# Nanobody substitutions against a DUF5666 protein

The target is a DUF5666 domain-containing protein from Pseudoalteromonas.

Target sequence: MAIPGLIRNFESDTPLPANRFVAADIGDFMATNATGIQSPILGVTEQGTDKKLRVDVVMTQLAPIELGGDFAGGEYAVSDSEGRAIPLDPAAHTEDTEIHVAGKVLEKGDAGTIVDIHIAPFVIIK

Starting nanobody, numbered sequentially along its chain: EVQLVESGGGLVQAGGSLRLFCAASGFTGSPFMMAWLRQAPGKRREWVAMIDDDGDPTYADSVKDRFTISRDNAKNTVSLQMNSLKPEDTAIYFCAAFVRDPERPNVFYEHWGQGTQVTVSS

This is the structural model for those sequences.
């Protein structure tokens, strides 16, 4: 990566895998697993937590994200229950009050693969 | 008050074409994103097509290559050209708009229209 985005070191109370969405947790520079469309997106884990539960989080620009669903390319992404990217589905959120969008997946990919996301968080309020 | 008004629905034979329109009003500027969704009797509402403020369209697999979404930011309208219609496309079609909060730059409010009926006969 010739010009990387902002990467910051965080701590977590639990192990976090690589290439997953994370949310801010309570405390100074704390991160936790993103668990769904209501999880505010802090960024994407680079290599996951080390033995001391420290984790580097890519917060801006491009990051490799594991897909939890199939993407056609150019689609907006939200988190599944394991912090993987699934396509935004405006119809799927009938009981939720807000949808946290993580950014835009730039290329086609199948569930279980890793592709680049342009990290650009925003929220849709119903 | 934000209002979305759909039009262009009706009865059409399988294989035919129909064009839906949605006019949006009651907000300042242009919506960030506009979309078409549909709901068939006894089924969940499903996503059909979206178009963002850059004009980048995205489609559900079931309508890809048959439907085309386009928008006119000057008129705050979005349209859905529906070709090669099938009986499975029978549904109420809803327009949606995602409108930016004037004070919070990464916050958008979701608004829906009342829907327009599309019926495709075999």
């Amino acid at each position: 990566m010739a010009i990387p985005g902002l990467i910051r070191n965080f701590e977590s109370d639990t192990p976090l895998p690589a290439n997953r969405f994370v949310a801010a947790d309570i405390g100074d520079f704390m991160a936790t697993n993103a668990t769904g469309i209501q999880s505010p997106i802090l960024g994407v884990t680079e290599q996951g937590t080390d033995k001391k539960l420290r984790v580097d989080v890519v917060m801006t620009q491009l990051a490799p994200i594991e897909l939890g669903g199939d993407f056609a390319g150019g689609e907006y992404a939200v988190s599944d229950s394991e912090g993987r990217a699934i396509p935004l589905d405006p119809a799927a959120h009938t009981e939720d009050t807000e949808i946290h969008v993580a950014g835009k997946v730039l290329e086609k990919g199948d569930a279980g693969t890793i592709v680049d996301i342009h990290i650009a968080p925003f929220v849709i309020i119903k | 008050e934000v209002q979305l008004v759909e039009s262009g629905g009706g009865l059409v034979q399988a294989g035919g074409s129909l064009r839906l329109f949605c006019a949006a009003s009651g907000f300042t500027g242009s919506p960030f994103m506009m979309a078409w969704l549909r709901q068939a009797p006894g089924k969940r509402r499903e996503w059909v097509a979206m178009i963002d403020d850059d004009g980048d369209p995205t489609y559900a697999d079931s309508v890809k290559d048959r439907f085309t979404i386009s928008r006119d930011n000057a008129k705050n309208t979005v349209s859905l050209q529906m070709n090669s219609l099938k009986p499975e496309d029978t549904a109420i079609y809803f327009c949606a708009a995602f409108v930016r909060d004037p004070e919070r730059p990464n916050v958008f409010y979701e608004h829906w229209g009342q829907g327009t009926q599309v019926t495709v006969s075999s």

All structures and outcomes here are computed predictions, with no laboratory measurement behind them.

## The CDR3 strand and neighbouring loops

Problem 1. In your view, do F32M, F98L, V107I and Y109F together push the binder's predicted affinity up or down?

Solution. Neither direction, it seems, so the starting design remains the incumbent, the one to beat. All four positions keep their target partners: 32 meets Tyr76 and Phe122, 98 meets Ile124, and 107 and 109 share Ile125, with 107 also against Val123. These surfaces apparently accept several hydrophobic shapes.

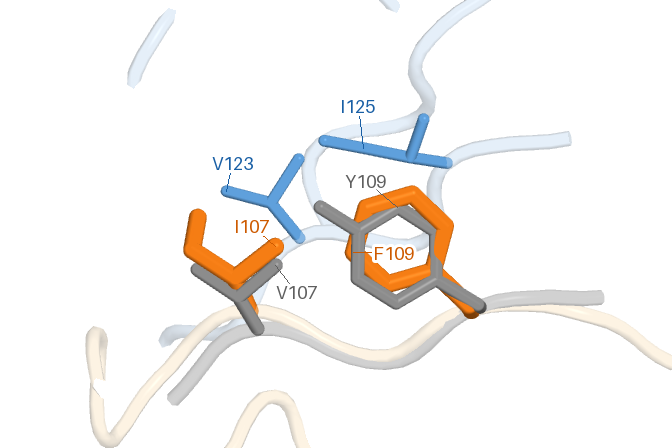
V107I and Y109F beside target Val123 and Ile125, with old side chains gray, new ones orange and target residues blue. In every panel, a dashed line is a polar contact in that particular model; the text follows the consensus of the predictions, so the two can differ.

Problem 2. Do F32M, M50V, N106Y and Y109L render the nanobody less effective at binding, as modelled?

Solution. Yes, less effective. The substituted residues keep their partners, but binder Asp52 loses its hydrogen bond to target Tyr76. That may explain the decline, though no single substitution can be blamed.

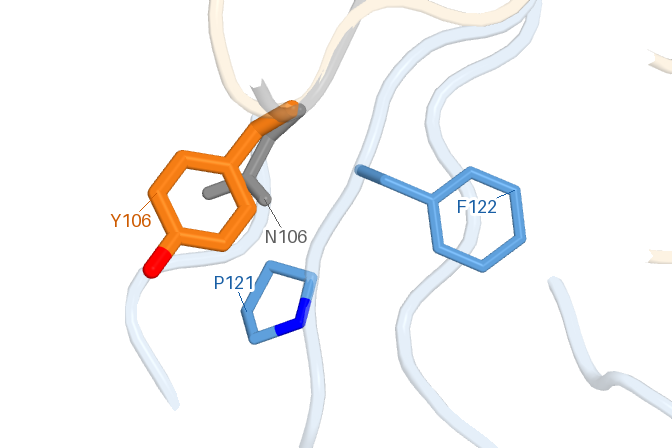
N106Y beside target Pro121 and Phe122.

Problem 3. Explain whether the E110W variant gains or loses predicted affinity compared with the incumbent.

Solution. It loses predicted affinity. Binder position 110 keeps its backbone hydrogen bond with target Ile125, but trades contact with target Lys126 for Pro90 and Ile124. Removing an acid near lysine may cost more than the new packing returns.

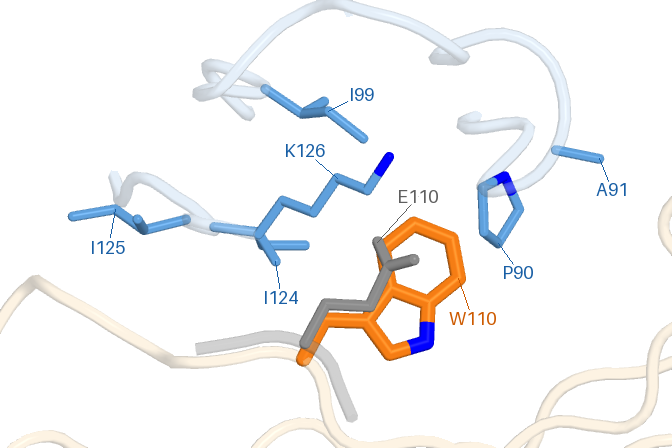
E110W with target Pro90, Ile124, Ile125 and Lys126.

Problem 4. Identify the impact of F32Y, M33D, M50I and D56S on computed binding strength.

Solution. Computed binding strength decreases. Binder positions 32 and 33 let go of target Tyr76, and serine cannot keep the salt bridge from position 56 to target Lys104. The nanobody settles differently, its Ile50 and Trp47 meeting target Tyr76 instead of Pro90. A new salt bridge from binder Arg44 to target Glu75 apparently cannot compensate.

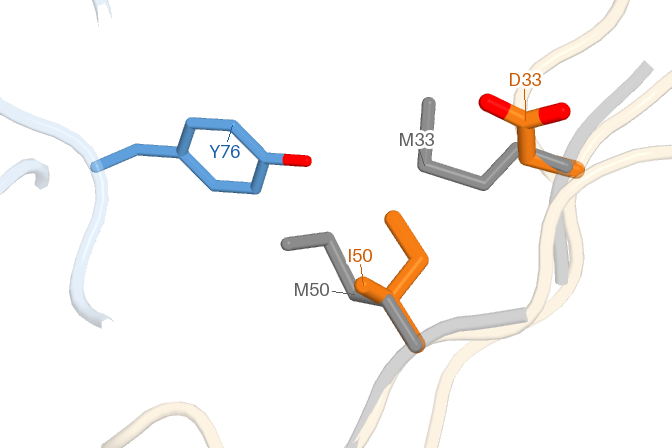
M50I and M33D around target Tyr76, with the old binder laid onto the new pose.

Problem 5. Would you say F32P, F98Y, R100D and Y109H move predicted affinity up or down?

Solution. Neither, it seems, and none is kept. Binder Pro32 gives up phenylalanine's contacts with target Tyr76 and Phe122, suggesting that they are dispensable here. Binder Tyr98 and His109 still rest against target Ile124 and Ile125, respectively, while position 100 has no lasting partner before or after.

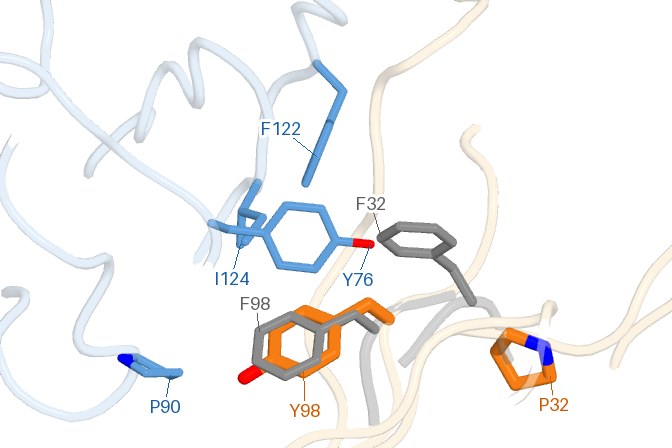
F98Y and F32P with target Tyr76, Pro90, Phe122 and Ile124.

Problem 6. Are T58N and Y109H expected to make the nanobody less effective at binding?

Solution. No, it is predicted to be more effective, and both enter the incumbent. Binder Asn58 keeps threonine's contact with target Glu75 and adds a hydrogen bond to the backbone of target Gly74, a natural partner for an amide. Binder His109 stays against target Ile125, although binder Val107 leaves target Val123. The new bond is a plausible cause, but neither substitution is tested alone.

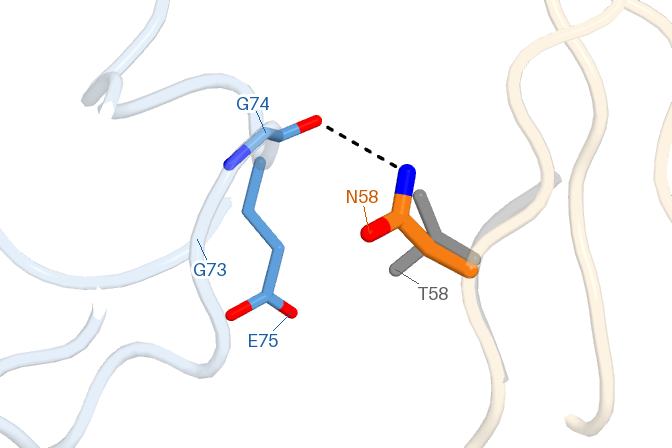
T58N beside target Gly73, Gly74 and Glu75.

## Around target Tyr76, Pro90 and Ile124

Problem 7. Explain whether E110W gains or loses modelled affinity when made in this incumbent.

Solution. It loses modelled affinity. Binder Trp110 keeps the backbone bond to target Ile125 and adds packing against target Pro90, His93 and Ile124. Its neighbours gain contacts too, but the hydrogen bond from binder Asp52 to target Tyr76 disappears. Accommodating the large ring may disturb the interface elsewhere.

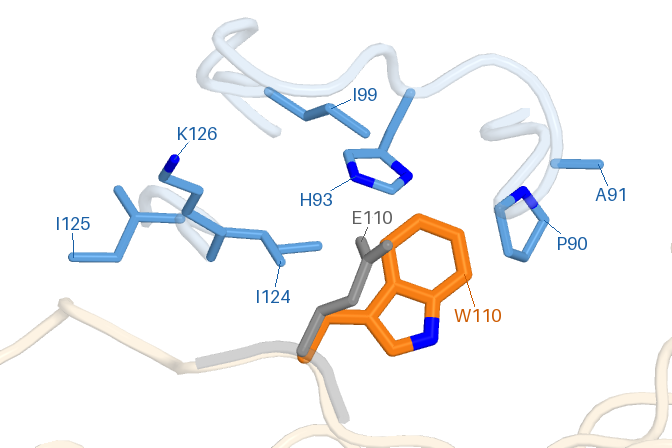
E110W with target Pro90, His93, Ile124 and Ile125.

Problem 8. Identify how M33W affects predicted binding strength.

Solution. Predicted binding strength falls sharply. Binder Met33 lies against target Tyr76, whereas tryptophan reaches target Leu88, Phe122 and Ile124 instead. The flexible methionine probably fits the tyrosine ring in a way that a bulky, rigid indole cannot.

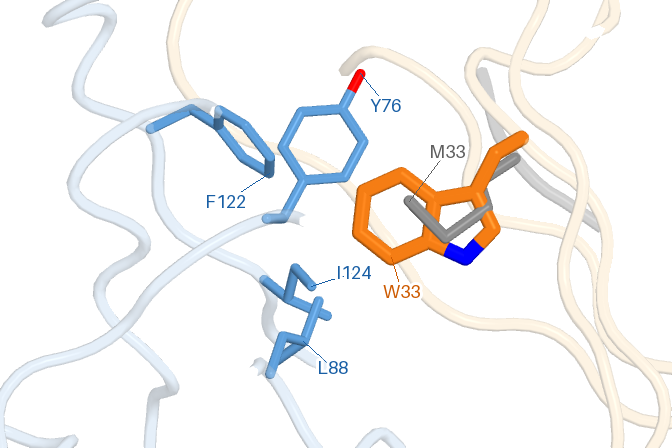
M33W among target Tyr76, Leu88, Phe122 and Ile124.

Problem 9. Which way do you think M33L, R104Y, H109Y and E110L push computed affinity?

Solution. Down, by a long way. Binder Leu33 still meets target Tyr76, positions 109 and 110 still engage target Ile125, and position 104 loses only a glancing touch with that isoleucine. The contacts do not explain so large a drop.

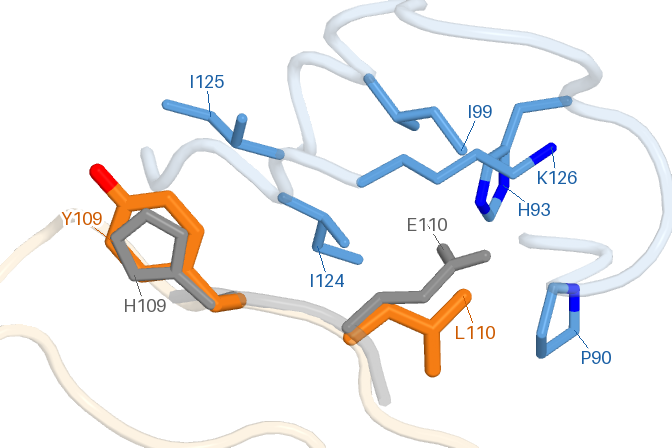
E110L and H109Y with target His93, Ile124, Ile125 and Lys126.

Problem 10. Do N106L and E110W render the binder less effective in the prediction?

Solution. Yes, predicted binding is weaker. Binder Leu106 preserves asparagine's packing with target Phe122 and its backbone bond to target Val123. Binder Trp110 sits as in round 7, and the bond from binder Asp52 to target Tyr76 is again missing, so leucine seems to offer no remedy.

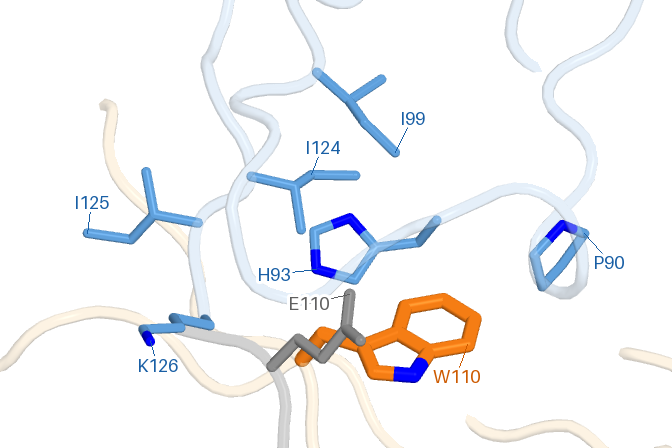
E110W beside target Pro90, His93, Ile124 and Lys126.

Problem 11. Explain whether a variant carrying M33I, D52M, F98T and F108V gains or loses predicted affinity.

Solution. It loses a great deal of predicted affinity. Binder Met52 touches target Tyr76 but supplies neither aspartate's hydrogen bond to it nor the salt bridge to target Lys104. The binder's smaller Thr98 only grazes target Ile124, and its Asn58 leaves target Glu75, while its Ile33 and Val108 retain the old contacts. Lost polar anchoring and thinner packing probably both contribute.

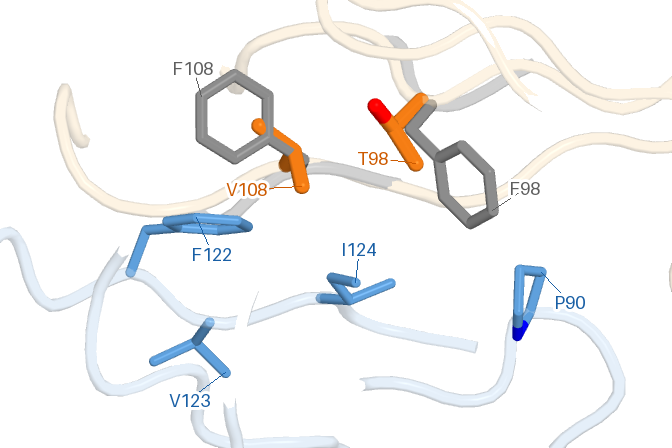
F108V and F98T with target Pro90, Phe122, Val123 and Ile124.

Problem 12. Identify the effect of F32E, D52Y, D56I and R104S on modelled binding strength.

Solution. Modelled binding strength drops steeply. The nanobody cannot be placed reliably, so its new contacts are unknown. Removing both aspartates that pair with target Lys104 is a likely factor, as is putting a charge where binder Phe32 meets aromatic rings.

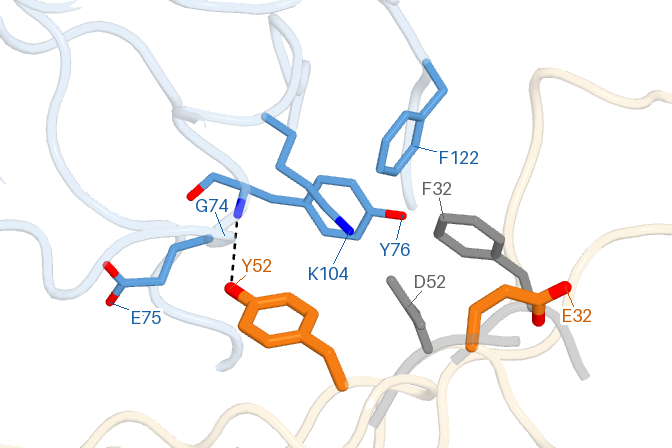
D52Y and F32E with target Glu75, Tyr76, Lys104 and Phe122.

Problem 13. In your opinion, does M50L send predicted affinity up or down?

Solution. Apparently neither, so the incumbent keeps Met50. Leucine, similarly sized and nonpolar, covers target Pro90 as methionine does. Added contacts from binder His109 to target Lys126 and from binder Glu110 to target His93 bring no evident benefit.

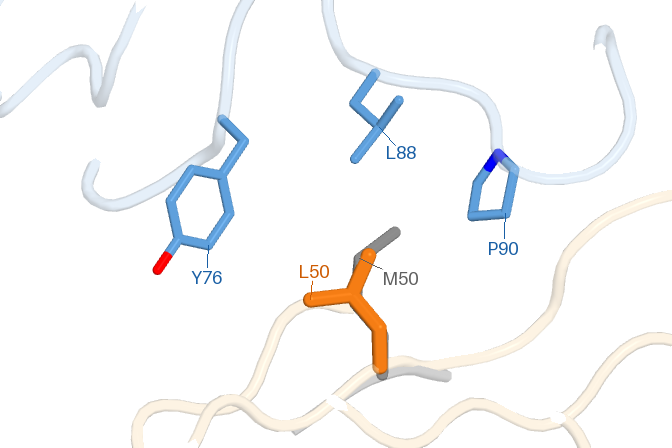
M50L beside target Tyr76, Leu88 and Pro90.

## Along the target's C-terminal strand

Problem 14. Are F32Y, V107W, F108V and H109Y predicted to leave the binder less effective?

Solution. Yes, it is expected to bind less well. All four positions keep their contacts, and binder Tyr32 adds a hydrogen bond to target Tyr76, but binder Asn106 slips off target Phe122. Valine at 108, also present in round 11, may cover that phenylalanine less well than a ring does.

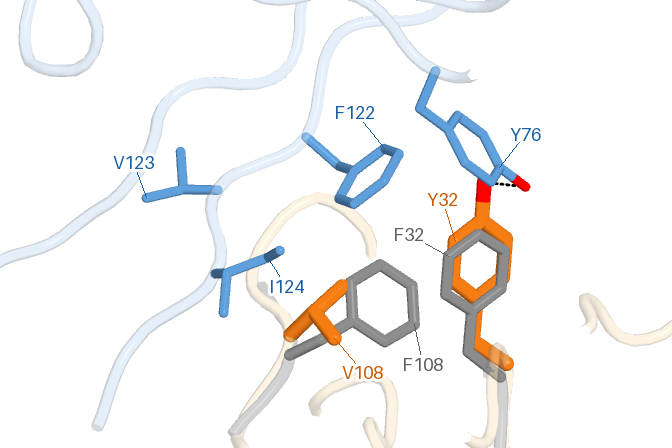
F108V and F32Y with target Tyr76, Phe122, Val123 and Ile124.

Problem 15. Explain whether combining F98Y, N106L, F108Y and E110W gains or loses computed affinity.

Solution. It gains computed affinity, and all four join the incumbent. Binder Tyr98 keeps target Ile124, adds Leu88 and Pro90, and hydrogen-bonds to His93. Binder Trp110 now spreads over target His93, Thr94 and Ile124 through Lys126. Binder positions 106 and 108 keep their contacts, and binder His109 engages target Lys126.

Only F98Y and F108Y separate this variant from round 10, so one or both make the difference. Perhaps the hydroxyl at 98 holds target His93 where the tryptophan can use it.

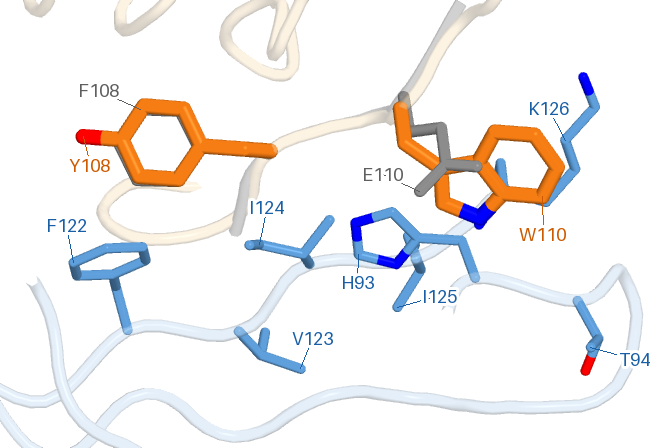
E110W and F108Y with target His93, Thr94 and Phe122 through Lys126.

Problem 16. Identify the impact of H109T on expected binding strength.

Solution. Expected binding strength decreases greatly. Threonine still touches target Ile125 but loses histidine's packing against target Lys126 and the hydrogen bond to that residue's backbone. Binder Trp110 also stops packing against target Ile125. The shorter side chain probably cannot span both target residues.

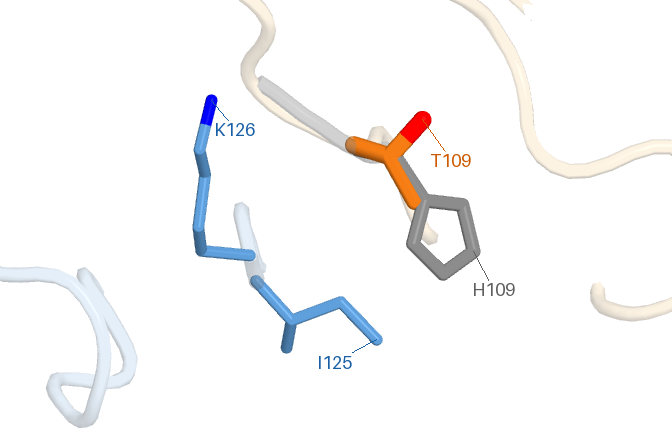
H109T beside target Ile125 and Lys126.

Problem 17. Would you judge that V107Y pushes predicted affinity up or down?

Solution. Up, and the substitution is kept. Binder Tyr107 lies across target Val123 and Ile125, just as valine does. The unchanged partners leave the gain unexplained, though a broad ring may cover them more fully.

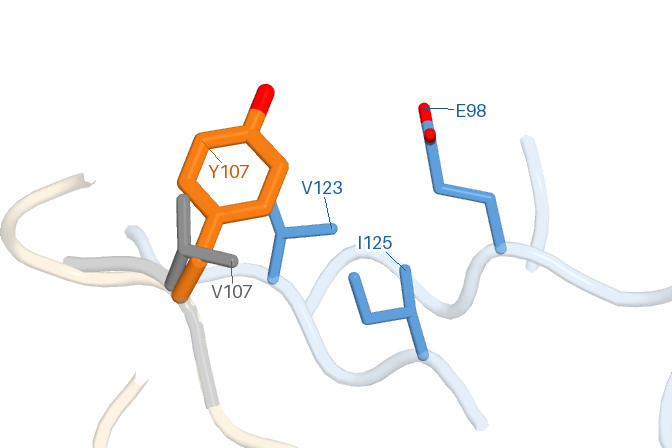
V107Y with target Glu98, Val123 and Ile125.

## The whole interface

The best design carries T58N, F98Y, N106L, V107Y, F108Y, Y109H and E110W. It is predicted to bind far better than the starting nanobody, with a confidently modelled interface.

Final sequence: EVQLVESGGGLVQAGGSLRLFCAASGFTGSPFMMAWLRQAPGKRREWVAMIDDDGDPNYADSVKDRFTISRDNAKNTVSLQMNSLKPEDTAIYFCAAYVRDPERPLYYHWHWGQGTQVTVSS

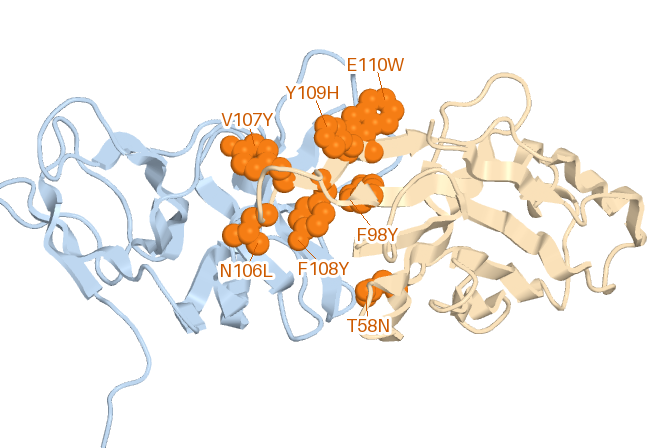
The final complex, with the target pale blue, the binder pale orange and side chains that differ from the start as orange spheres.

The predictions favor a CDR3 whose backbone at 106, 108 and 110 pairs with target Val123 and Ile125. Along it, they favor tyrosine at 107, an aromatic ring at 108 and a histidine at 109 that reaches target Lys126. Tryptophan at 110 appears in an improved design only alongside the binder's Tyr98, Leu106 and Tyr108.

Elsewhere, they favor binder Met33 against target Tyr76, aspartates at 52 and 56 facing target Lys104, and probably an amide at 58 near the backbone of target Gly73 and Gly74. Target Pro90 is covered by nonpolar side chains at binder positions 37, 47 and 50, the last accepting methionine or leucine.

The predictions argue against tryptophan at 33, threonine at 109 and tryptophan introduced alone at 110. Less directly, they discourage shrinking 108, removing the CDR2 acids or losing the hydrogen bond from binder Asp52 to target Tyr76.